Designing a minibinder against the DEK1 calpain domain

The target is the catalytic domain of the maize calpain-type cysteine protease DEK1: TGRHCGELDLCLCQSQKVTLSIAVMVQPVSGPVCLFGSEFQKVCWEILVAGSEQGMEAGQVGLRLVTKGERMTTVAKEWNIGASSIADGRWHLVTVTLDADLGEATSFIDGVYDGYQNGLPLPTDNGIWEPGTDIWVGARPPMDLDAFGRSDSEGSDSKMQIMDAFLWGRCLSEDEVTVLHTAMSPAEYGFFD

The starting minibinder has 89 residues: MKAFAQREPNDVLLVIISFDPEQREDSVVRRYVRDPATGRVLLFEFTYDAERDSLRVRVSDAPGATPDPQPPPTDDPAENVARIREFAR

A model of the two together, with the target as the first chain:
């Protein structure tokens, strides 16, 4: 037997495991900068670079989960998943693996392991990526959270540039992430000098 | 913007988006990808907003659509990146 979307083999967009990789330049800012984000049922997840007003250290890669309250509440929780600050105006390759089955996330900066988090309440009923949802790169998902909380995405439009973004329906190994960075950083590309 | 989505032999989705740093303009790219395991065709629609330097990837069902041609599959991430970049040139 193989892996299945229900009774069939797993379709492209229903994997419980993903790797998200982005070549990005981030300037220091007060609010978060969203690298990747999506709304999945009642949960919005974001991979972000923390701002100076976050509960995390500024410039660290983090995960934010936002759930719609059943009445009028929005519940948001954040975890750091990287230790290094990358909000320094230089190009970095940021790679994050998310494993919803295990509730784990691992981060890599420029091909090097940078941090890990477990106990994450990631959704497991559907894949992180399925038809009818959007994945946002460089912008926060436009979650319908009423008039308070997260009513817009205008905070991300001024301090970030993207060169490349990659999405995988599995968790790449540490060795694979290292090889990926080496392949992207050769002198002939020139982007990561 | 050059954007690709493809199905790999190990049930792995690969999406690659690459930009020319000197030519950043609003754009939309559509890729049709066949899932060989189920036969379904999916539409990946990449919408780039140059003012915000942000991208939306929308995935939807596209029954009956003709899938785009895809490079030969491999499960080596570095080779996947190299192939897509060479194809995009």
């Amino acid at each position: 037997t193989g892996r299945h979307c229900g009774e069939l083999d797993l379709c492209l967009c229903q994997s419980q495991k993903v790797t998200l990789s982005i070549a990005v330049m981030v300037q220091p800012v007060s609010g978060p900068v969203c690298l990747f984000g999506s709304e999945f049922q009642k949960v919005c997840w974001e991979i972000l670079v923390a701002g100076s007003e976050q509960g995390m250290e500024a410039g660290q890669v983090g995960l934010r989960l936002v759930t719609k309250g059943e009445r009028m509440t929005t519940v948001a929780k954040e975890w750091n998943i990287g230790a290094s600050s990358i909000a320094d105006g230089r190009w970095h390759l940021v790679t994050v693996t998310l494993d919803a089955d295990l509730g784990e996330a691992t981060s890599f900066i420029d091909g090097v392991y940078d941090g890990y988090q477990n106990g994450l309440p990631l959704p497991t009923d559907n894949g992180i990526w399925e038809p009818g949802t959007d994945i946002w790169v460089g912008a926060r998902p436009p979650m319908d959270l009423d008039a308070f909380g997260r009513s817009d995405s205008e905070g991300s439009d001024s301090k970030m540039q993207i060169m490349d973004a990659f999405l995988w329906g599995r968790c790449l190994s540490e060795d694979e992430v290292t090889v990926l960075h080496t392949a992207m950083s050769p002198a002939e590309y020139g982007f990561f000098d | 913007m050059k954007a690709f989505a493809q199905r790999e032999p190990n049930d792995v989705l690969l999406v690659i988006i690459s930009f020319d740093p000197e030519q950043r303009e609003d754009s939309v790219v559509r890729r049709y990808v066949r899932d060989p395991a189920t036969g379904r065709v999916l539409l990946f629609e990449f919408t780039y907003d140059a003012e915000r330097d942000s991208l939306r990837v929308r995935v939807s069902d596209a029954p009956g659509a003709t899938p785009d041609p895809q490079p030969p599959p491999t499960d080596d991430p570095a080779e996947n990146v190299a192939r897509i970049r060479e194809f995009a040139r």

The site centers on two target strands. Binder strand 2 and the following loop form backbone hydrogen bonds along target M163 to G169, while strand 5 pairs with target I135 and V137. The binder's helix lies against target F166, W168 and a neighboring helix.

All structures and outcomes here are predictions, and none comes from a binding measurement. Each candidate makes swaps in the best binder so far, called the reference.

What does V57I do in strand 5?

Result: It ranks slightly better and becomes the reference. Isoleucine adds a carbon and keeps the branched shape that suits strands. Both residues make the same backbone bond with target I135, so the contacts leave the gain unexplained.

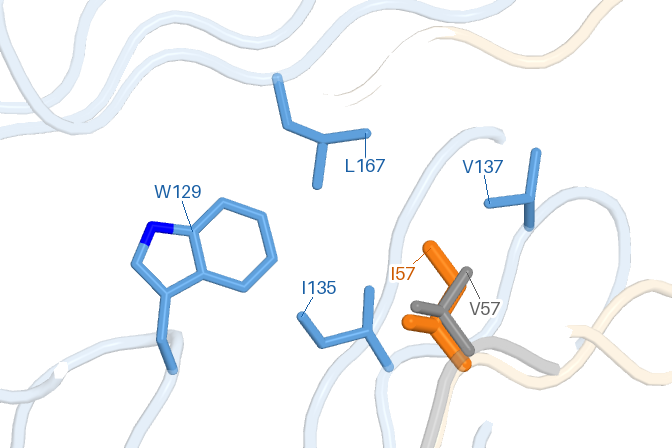
V57I, with the old side chain gray, the new one orange, and target W129, I135, V137 and L167 blue. Only one of the repeated predictions is pictured each time, with dashes for its possible hydrogen bonds; the text goes by what most predictions agree on, which may be fewer bonds.

How does A37E+V81I fare?

Result: The pair is predicted to be neutral, and the reference stands. In the helix, I81 keeps valine's contacts with target F166 and W168 and adds L180, while loop residue E37 only grazes target C13. The pose shifts and binder V59 loses a backbone bond, possibly offsetting the added packing.

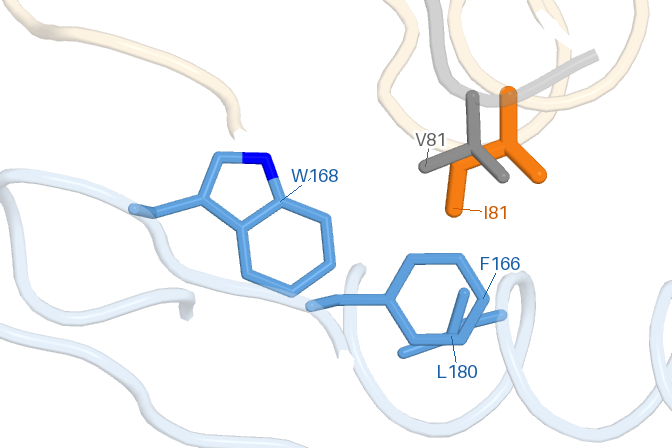
V81I beside target F166, W168 and L180.

What about D11G+I84S?

Result: This candidate ranks slightly better and is carried forward. Glycine removes a strand 2 salt bridge to target R170, and helix position 84 has no stable target contact before or after. Neither observation explains the gain or singles out one swap.

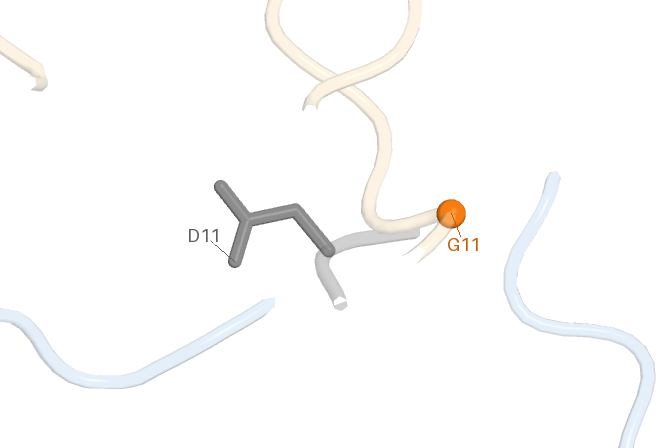
D11G, with the old binder overlaid on the new pose and no target residue near enough to draw.

Does R58N change the ranking?

Result: Hardly, so R58 stays. On strand 5, arginine's packing and salt bridge with target D134 give way to a hydrogen bond from asparagine. An uncharged polar partner appears to serve this aspartate about equally well.

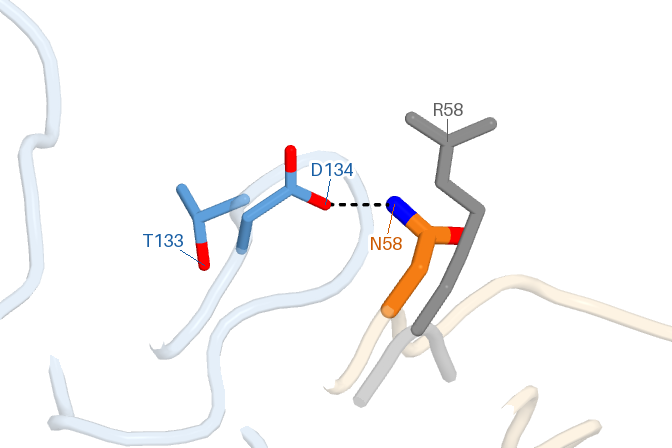
R58N near target T133 and D134.

What happens with L55V?

Result: The swap is predicted to be neutral and is set aside. Valine preserves strand 5's backbone bond with target V137 but loses leucine's packing against it. The pose also moves, trading contacts near the binder's N-terminus.

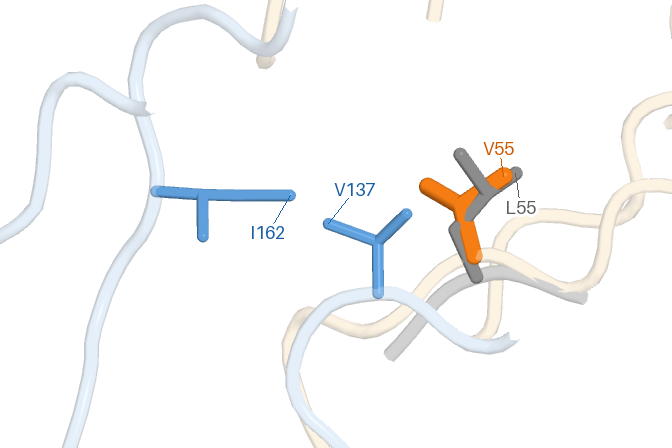
L55V with target V137 and I162.

How does the helix respond to P77E+V81F?

Result: The candidate is a slightly poorer predicted binder and is dropped. Proline rests against target W168, L172 and E176, whereas glutamate keeps only E176, whose like charge may repel it. F81 exchanges target F166 for E176 and V179 as the pose shifts, so either swap could be responsible.

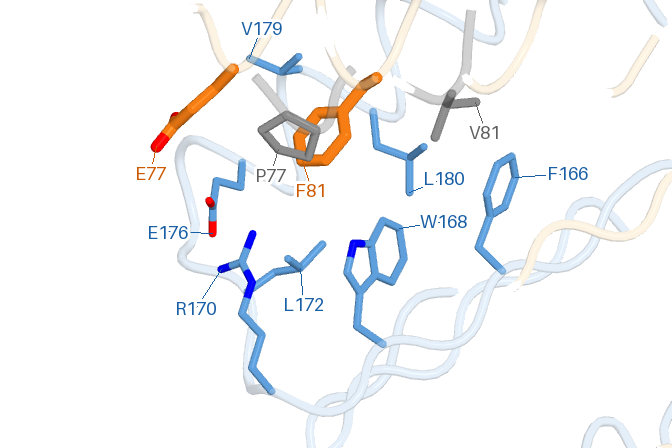
P77E+V81F among target F166, W168, L172, E176 and V179.

What is the effect of V12E on strand 2?

Result: It ranks about the same, leaving the reference unchanged. Valine lies against target G169 and R170, and glutamate retains only G169. Despite the opposite charges, it forms no salt bridge with that arginine.

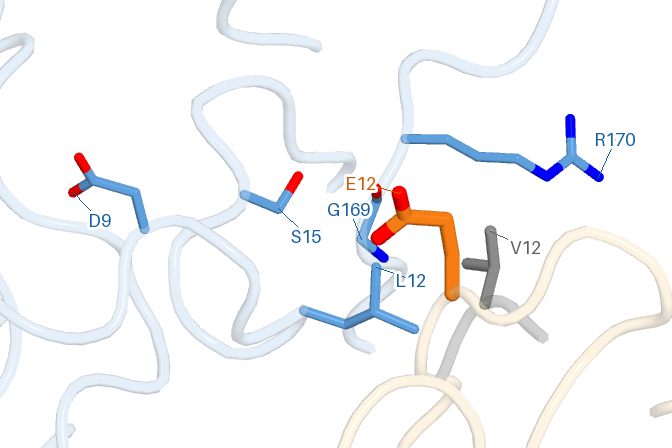
V12E near target G169 and R170.

Where does R24G+V81I land?

Result: It ranks worse and is discarded. Glycine removes the loop's hydrogen bond to the backbone of target I162, while I81 again adds target L180. Since V81I also appears in a neutral pair, suspicion falls on R24G, though no candidate tests it alone.

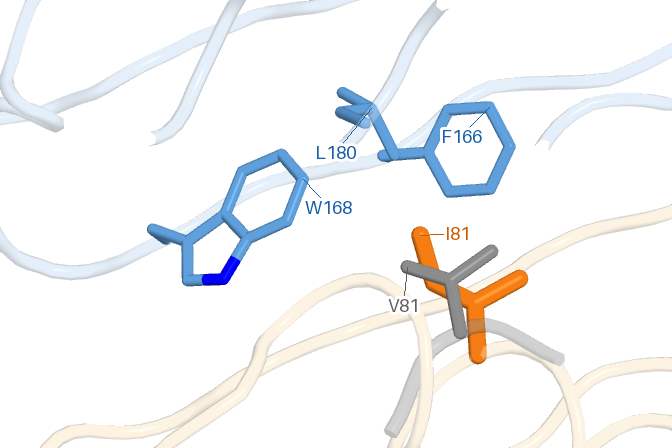
V81I against target F166, W168 and L180.

What comes of I16Y+S18G in strand 2?

Result: This is a better predicted binder and the new reference. Tyrosine keeps isoleucine's contact with target F166 and also packs against and hydrogen bonds to D164. Glycine gives up serine's bond to that aspartate. A ring bearing a hydroxyl plausibly suits this mixed aromatic and acidic patch, but the gain belongs to the pair.

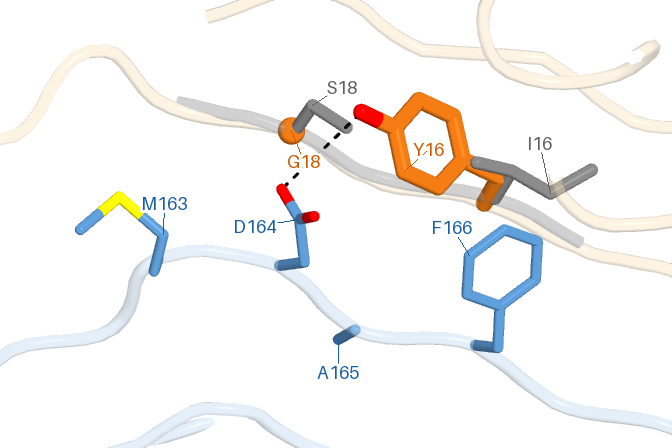
I16Y+S18G along target M163, D164, A165 and F166.

How does L55V behave in this background?

Result: Here it is computed to be slightly favorable, and it is kept. Valine again holds the backbone bond to target V137 without leucine's packing, and neighboring binder S54 gains contact with target G138. Given the earlier neutral outcome, the small benefit seems to depend on context.

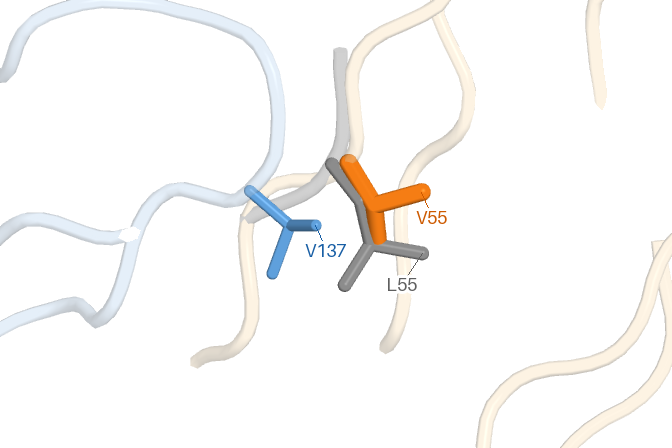
L55V beside target V137.

What does Y16F+P21S do?

Result: The ranking barely moves, and neither swap is kept. Phenylalanine still lies against target D164 and F166 but lacks the hydrogen bond. In the loop, serine trades proline's contacts with target M163 and F192 for packing and a hydrogen bond with Y189. The tyrosine hydroxyl at binder position 16 may be dispensable, or its loss may be compensated.

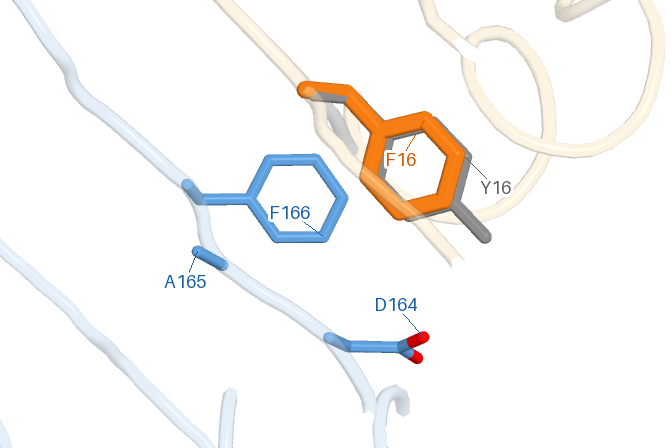
Y16F with target D164, A165 and F166.

And F19Y+V55I?

Result: The pair is predicted to be slightly deleterious, so the reference holds. Y19 preserves the loop's contacts with target I162 and M163, and I55 keeps the backbone bond to target V137. Nearby, binder P21 and R24 lose contacts, but the cause of the decline is unclear.

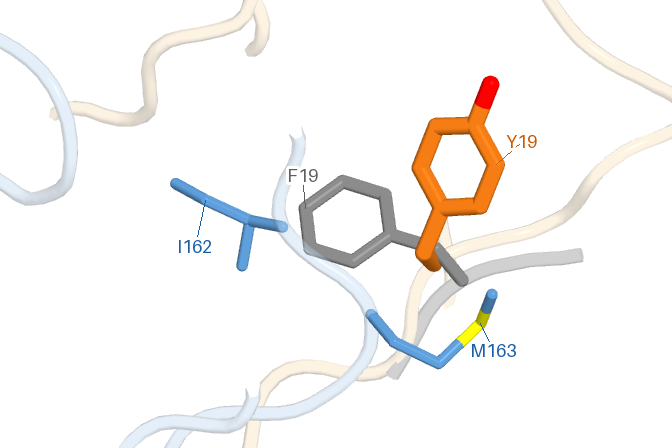
F19Y next to target I162 and M163.

How does G11L+I57V compare?

Result: It ranks level with the reference and is not adopted. Like glycine, L11 merely brushes the loop around target L12. V57 keeps its contact with target W129 and its backbone bond to I135, but loses isoleucine's packing against the latter. Small opposing effects could be hidden in the pair.

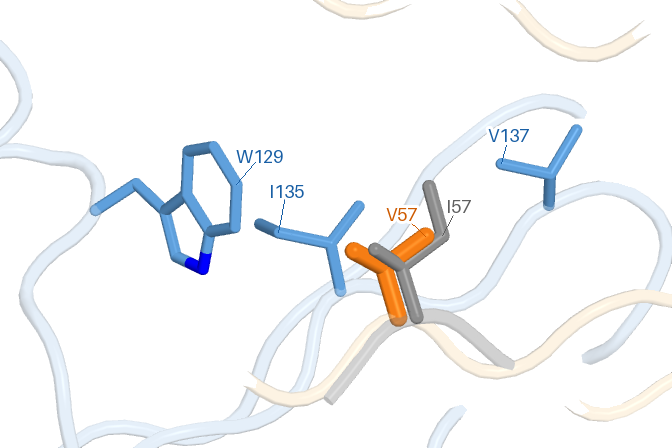
I57V among target W129, I135 and V137.

What follows from L13Y+D35Y?

Result: The predicted effect is neutral, and the reference remains. Binder L13 nestles against target C13, W129 and L167 and forms a backbone bond with G169. Tyrosine instead lies along target L10, C11 and L12. On strand 3, Y35 newly reaches target L10, so fresh loop contacts may balance those lost.

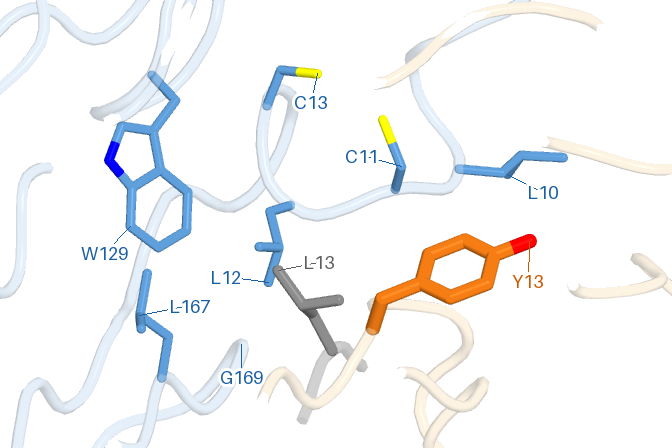
L13Y with target L10 through C13, W129, L167 and G169.

Does R52T+A82R make a difference?

Result: It ranks about the same and is left behind. Loop residue R52 only skims target G138 to R140, and threonine skims just G138. Helix position 82 makes no lasting target contact either way, suggesting that both sites are peripheral in this pose.

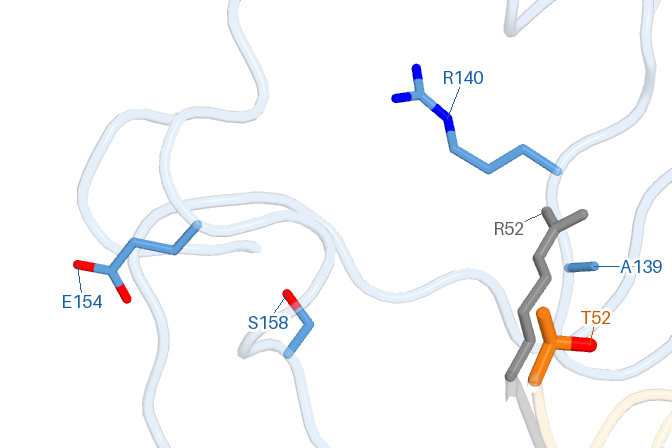
R52T near target A139, R140, E154 and S158.

What happens with D53N+F87A?

Result: The pair is predicted to be slightly beneficial and is retained. On strand 5, asparagine loses aspartate's hydrogen bond to the backbone of target I162, making only glancing contacts. Position 87 has no stable target contact in either form. Binder I17 and F19 gain packing against target V137, which may help, although R24 loses its bond to target I162. Neither swap can be credited alone.

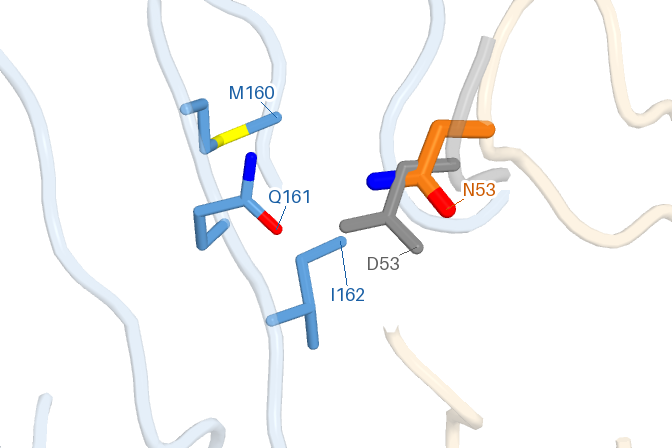
D53N beside target M160, Q161 and I162.

The best design overall carries D11G+I16Y+S18G+D53N+L55V+V57I+I84S+F87A. It ranks far better than the start and has a confidently predicted interface.

Its sequence is: MKAFAQREPNGVLLVYIGFDPEQREDSVVRRYVRDPATGRVLLFEFTYDAERNSVRIRVSDAPGATPDPQPPPTDDPAENVARSREAAR

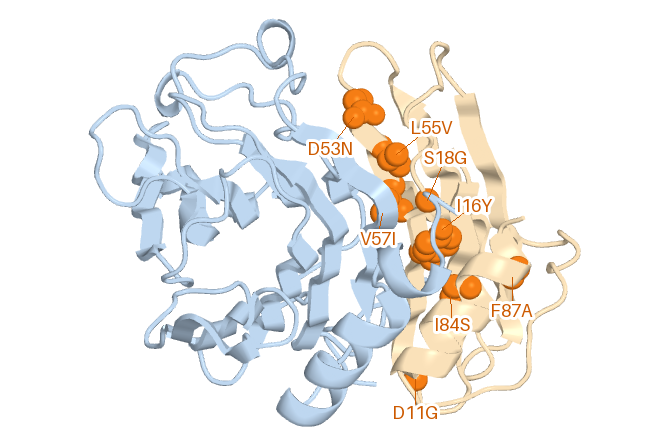
The final complex, with the target pale blue, the binder pale orange and side chains that differ from the start as orange spheres.

The predictions favor a binder that pairs with both target strands, through the backbones of binder positions 13, 15, 17 and 19 on one side and 55 and 57 on the other. Hydrophobic side chains accompany this pairing: L13 and I57 against target W129, and I17 and F19 against target V137. Valine suffices at 55. Position 16 suits an aromatic ring over target D164 and F166, with tyrosine plus glycine at 18 giving the clearest predicted gain.

In the helix, the favored design keeps nonpolar P77 against target L172 and L180, and compact V81 against target F166 and W168. The target's aspartates get polar partners: binder R85 for D164, and arginine or asparagine at binder position 58 for D134.

The combinations to avoid are an acid facing target E176 together with a bulky ring at 81, glycine at 24 with isoleucine at 81, and larger side chains at both 19 and 55. Each warning rests on a paired swap. Individual polar bonds are a weak guide by themselves, since several favored candidates give one up.